Interviewer: What is the target, and where does the binder sit?

Designer: It is a thioesterase from Bacillales, possibly a single domain of it. The binder, a nanobody, sits against a helix and neighboring loops and strands, a surface mixing acidic and hydrophobic side chains. Structures and outcomes alike are predictions from modelled interfaces, not measurements.

Interviewer: The target sequence is: MFTKQINVRFSECDGLGHVNNTTYYVYMEEARVDLFSLFIPTLDLNEWNLIVASTRCDYLRQVTFAETITVYTWLSRIGSSSMMIEHALQNADGLWVARGQAVMISYDYKDQQATPITADVREILSKHMSAPDGVPDIR

The starting nanobody is: EVQLVESGGGLVQPGRSLTLSCAASGFTVSLYLMGWYRQAPGKQRELVAAIVGERIKYADSVKGRFTISRDNAKNSIYLQMNSLRPEDTALYYCAAGSLNGGKNIYWGQGTQVTVSS

Numbering each chain sequentially, what holds them together?

Designer: The binder's Leu33, Ala50, Val52 and Ile105 cover a hydrophobic patch around target Leu43 and Leu45. Framework Tyr37 hydrogen-bonds to target Asp44 and the Leu45 backbone, while CDR3 reaches target Glu29, Phe36 and Tyr109.

Interviewer: How does the binder fare with arginine 55 to glutamine, glycine 97 to leucine, leucine 99 to glutamine and asparagine 100 to tryptophan?

Designer: It underperforms in silico. In CDR3, Leu97 settles against target Leu45 and Trp48, and Gln99 and Trp100 reach target Val52. In CDR2, Gln55 bonds to target Asp34 but gives up Ser37 and Leu43, a loss that may outweigh the additions.

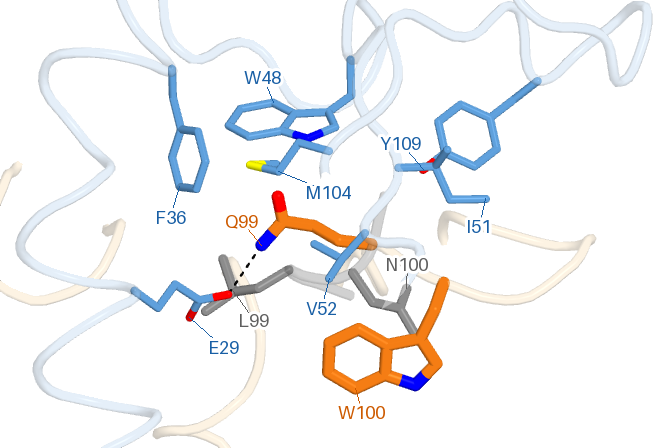
Leucine 99 to glutamine and asparagine 100 to tryptophan, old side chains gray and new orange, with target Glu29, Trp48 and Val52 in blue. Throughout, dashed lines are the polar contacts of just the one model drawn; a bond that most other predictions lack is treated as absent in the text.

Interviewer: What about leucine 31 to isoleucine with asparagine 100 to glutamine?

Designer: The modelled interface holds about level. Both conservative changes keep their target partners, Glu30 and Glu29 respectively, and the start remains the running best.

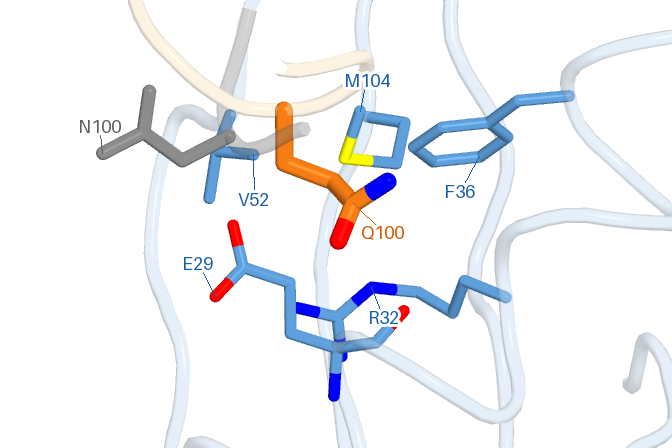
Asparagine 100 to glutamine, with target Glu29 and Arg32.

Interviewer: And arginine 55 to glycine with glycine 97 to serine?

Designer: This variant is expected to be a weaker binder. Ser97 meets target Leu45, but Gly55 has no side chain to bond with target Ser37 or cover Leu43. That again suggests Arg55 matters, though position 97 changes both times too.

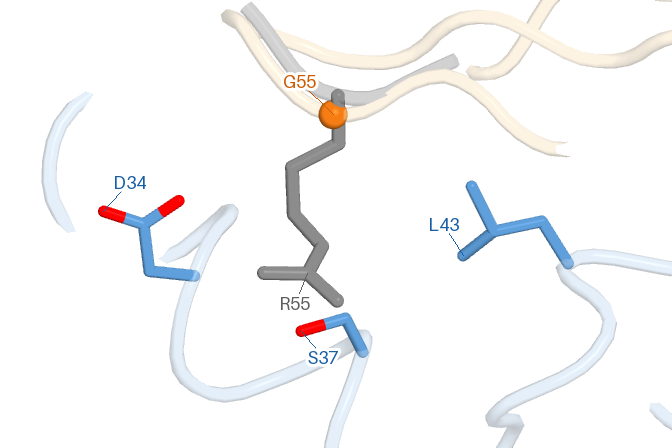
Arginine 55 to glycine, with target Asp34, Ser37 and Leu43.

Interviewer: Leucine 99 to proline with asparagine 100 to glutamine?

Designer: It performs much like the start in silico and is not kept. Pro99 retains target Phe36 and exchanges Val33 for Trp48 and Leu50, apparently an even hydrophobic trade. Gln100 stays against target Glu29.

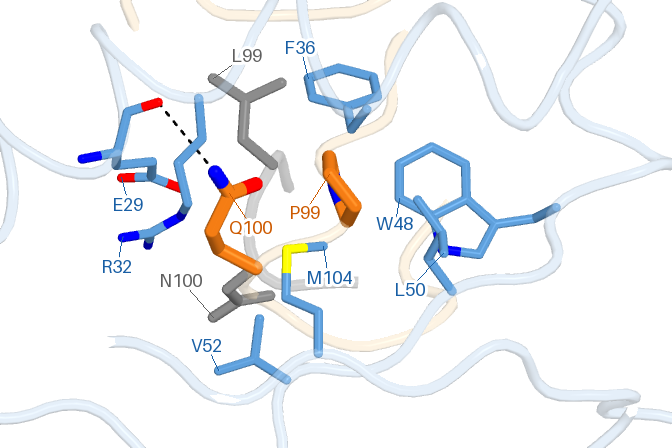
Leucine 99 to proline and asparagine 100 to glutamine, with target Glu29, Phe36, Trp48 and Leu50.

Interviewer: What comes of glycine 53 to isoleucine and glycine 97 to tryptophan?

Designer: The modelled interface deteriorates sharply. Where the glycines made little contact, Ile53 meets target Glu30 and Trp97 meets target Leu45 and Trp48. But the nanobody shifts, and its Ala50 and Val52 leave target Leu43, so the added bulk probably disturbs the fit.

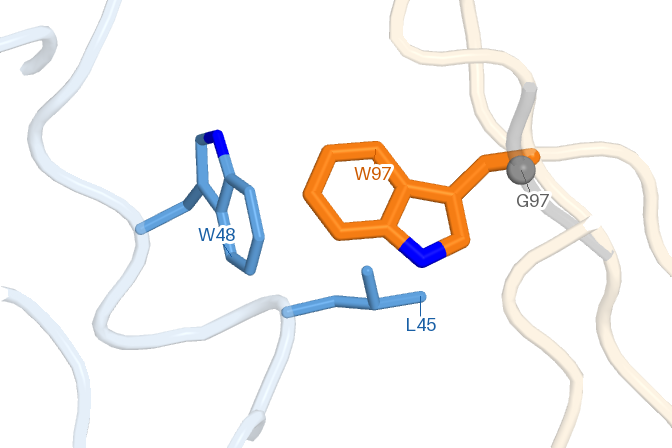
Glycine 97 to tryptophan, with target Leu45 and Trp48.

Interviewer: Serine 98 to glutamate with glycine 102 to methionine?

Designer: Predicted binding is about the same, so the start stays. Glu98 only grazes target Trp48, as serine did. Met102 gains contact with target Ile51, to no evident benefit.

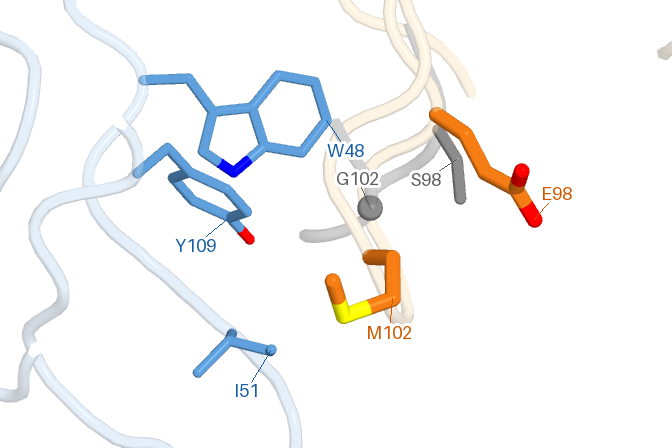
Serine 98 to glutamate and glycine 102 to methionine, with target Trp48, Ile51 and Tyr109.

Interviewer: And tyrosine 32 to arginine with lysine 57 to tyrosine?

Designer: The modelled interface improves, making this the running best. The binder's Arg32 merely brushes target Val33, and Tyr57 lies against target Thr42 and Leu43 as lysine did, so their own contacts explain little. The gain may lie elsewhere in CDR1, where Thr28 now hydrogen-bonds to target Arg9 and Leu31 reaches target Lys4.

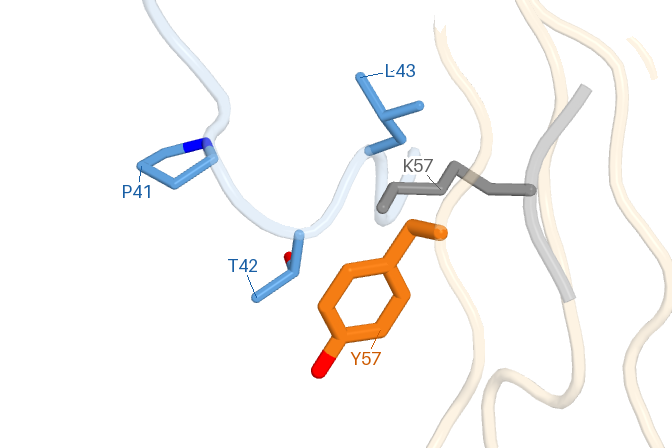
Lysine 57 to tyrosine, with target Pro41, Thr42 and Leu43.

Interviewer: From there, alanine 50 to glycine and asparagine 100 to phenylalanine?

Designer: That outperforms the running best in silico, and both changes carry forward. Gly50 largely releases target Leu43. Position 100 exchanges contacts with target Glu29, Val52 and Arg32 for a hydrogen bond from its backbone to Glu29. These contacts do not readily explain the gain.

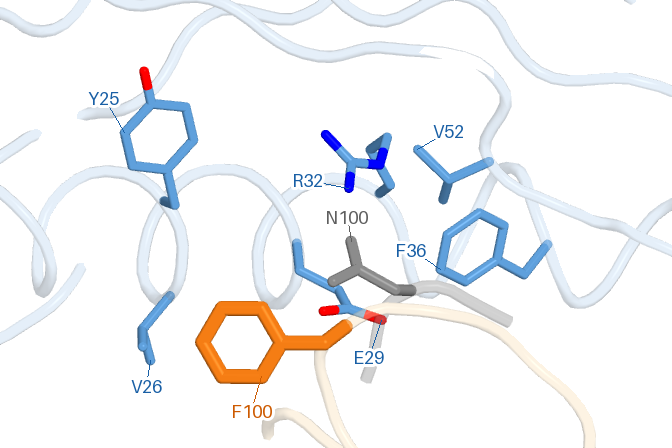
Asparagine 100 to phenylalanine, with target Tyr25, Val26 and Glu29.

Interviewer: What about tyrosine 57 to arginine, alanine 96 to glycine, glycine 101 to tryptophan and glycine 102 to valine?

Designer: This is expected to be a stronger binder, and becomes the running best. Arg57 keeps the old packing and adds a hydrogen bond to the target's Pro41 backbone. The former glycines' bonds to target Glu29 and Trp48 give way to Trp101 pairing backbones with target Val52, and Val102 resting on target Tyr109. Gly96 stays peripheral. Meanwhile target Glu29 gains a salt bridge from binder Arg32 and bonds to the backbone of Leu99 instead of Phe100. CDR3 seems better seated, but no single change can take the credit.

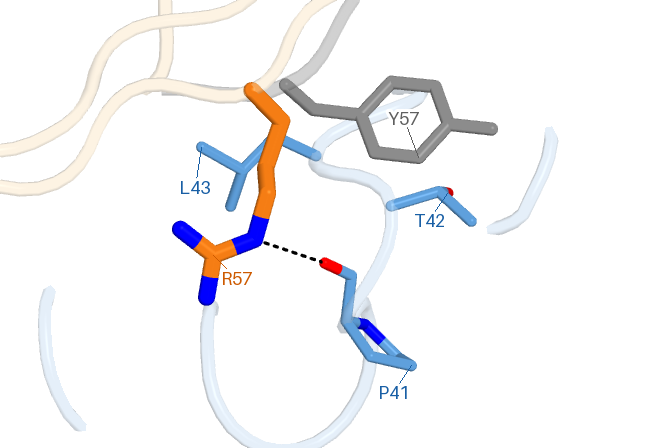
Tyrosine 57 to arginine, with target Pro41, Thr42 and Leu43.

Interviewer: Serine 98 to methionine with leucine 99 to asparagine?

Designer: It underperforms badly in silico. Neither new residue keeps a stable contact. Ser98 contributed little, but Leu99 nestled among target Phe36, Trp48, Leu50 and Val52, a hydrophobic cluster that probably suits a short polar amide poorly.

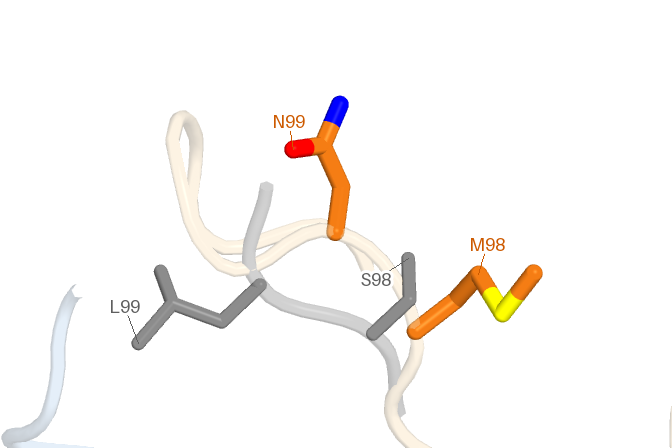
Serine 98 to methionine and leucine 99 to asparagine, with no target residue near enough to draw.

Interviewer: How about leucine 31 to serine, arginine 57 to tyrosine, tryptophan 101 to glycine and valine 102 to serine?

Designer: The modelled interface deteriorates greatly. Ser31 loses target Ile6, Tyr57 the bond to target Pro41, Gly101 the pairing with target Val52, and Ser102 most contact with target Tyr109. Their separate costs are unknown.

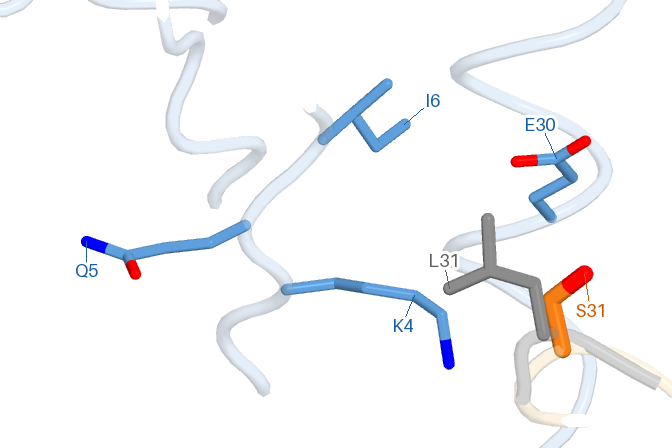
Leucine 31 to serine, with target Lys4, Ile6 and Glu30.

Interviewer: And arginine 32 to tyrosine with valine 52 to leucine?

Designer: A much weaker binder is expected. Leu52 keeps its contacts and adds target Phe36, but Tyr32 forfeits salt bridges to target Glu29 and Glu30, and neighboring CDR1 contacts go too. Losing the positive charge is the likelier cause.

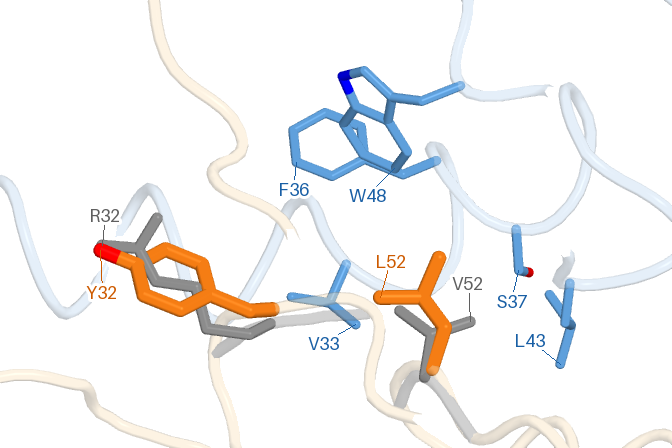
Arginine 32 to tyrosine and valine 52 to leucine, with target Val33, Phe36 and Leu43.

Interviewer: Leucine 31 to aspartate, glycine 50 to asparagine, isoleucine 56 to leucine and lysine 103 to tyrosine?

Designer: In silico, this underperforms by a wide margin. The nanobody shifts, with Asn50 bonding to the target's Thr42 and Leu43 backbone and Leu56 out of contact. Asp31 forms a salt bridge with target Arg9 but sits near Glu12 and Glu30, which probably repel it. Tyr103 still touches target Trp48 but loses lysine's hydrogen bonds to Asn46, Trp48 and Tyr109.

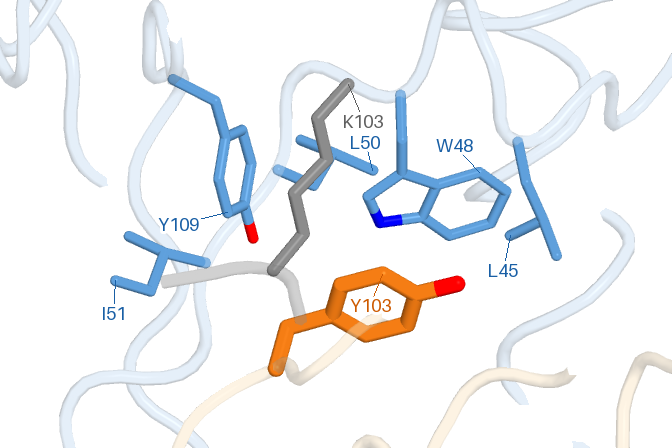
Lysine 103 to tyrosine, with target Trp48 and Tyr109.

Interviewer: What comes of serine 30 to asparagine and valine 102 to leucine?

Designer: The modelled interface deteriorates markedly. Position 30 remains marginal, Leu102 adds target Ile51 alongside Tyr109, and binder Leu31 loses target Ile6. The contacts hardly account for so large a drop.

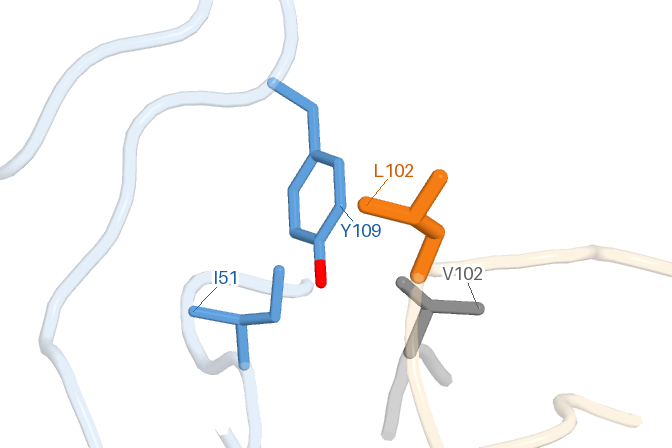
Valine 102 to leucine, with target Ile51 and Tyr109.

Interviewer: Leucine 99 to tyrosine with tryptophan 101 to tyrosine?

Designer: This variant is expected to bind far more weakly. Tyr99 keeps target Phe36 and Trp48 but loses Leu50 and Val52. Tyr101 drops the backbone pairing, and Lys103 loses its bonds to target Asn46 and Tyr109, suggesting the whole loop fits less well.

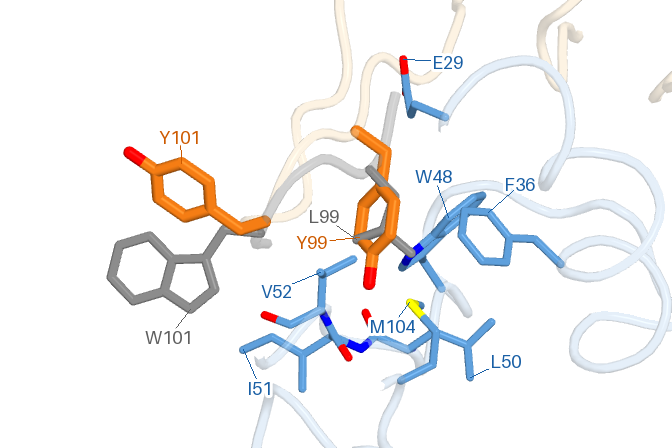
Leucine 99 to tyrosine and tryptophan 101 to tyrosine, with target Phe36, Trp48, Leu50 and Val52.

Interviewer: Which design is best overall?

Designer: The one combining tyrosine 32 to arginine, alanine 50 to glycine, lysine 57 to arginine, alanine 96 to glycine, asparagine 100 to phenylalanine, glycine 101 to tryptophan and glycine 102 to valine. It far outperforms the start in silico, with a confidently predicted interface.

Its sequence is: EVQLVESGGGLVQPGRSLTLSCAASGFTVSLRLMGWYRQAPGKQRELVAGIVGERIRYADSVKGRFTISRDNAKNSIYLQMNSLRPEDTALYYCAGGSLFWVKNIYWGQGTQVTVSS

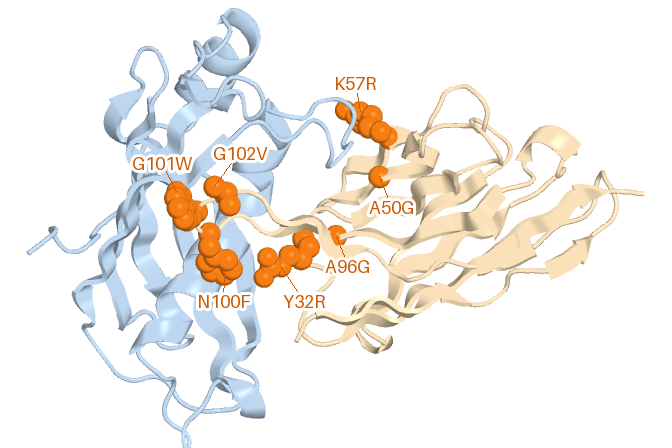
The whole complex, target pale blue and binder pale orange, with side chains that differ from the start as orange spheres.

Interviewer: So what does this target want from a binder?

Designer: The predictions favor a positive Arg32 facing target Glu29 and Glu30, with hydrophobic Leu31 against target Ile6. Around the target's Leu43 and Leu45, they favor nonpolar Leu33, Val52 and Ile105 on the binder, bordered by hydrogen bonds from Tyr37, Arg55 and Arg57. In CDR3, they favor aliphatic Leu99 in the hydrophobic cluster, aromatic Phe100 against target Val26, Trp101 pairing backbones with target Val52, compact Val102 on target Tyr109, and Lys103 bonding to the target's backbone.

They disfavor variants that remove Arg55, enlarge Gly53 or Gly97, or put serine or aspartate at 31, polar side chains at 99 or leucine at 102. Because every variant combines changes, each preference is an inference.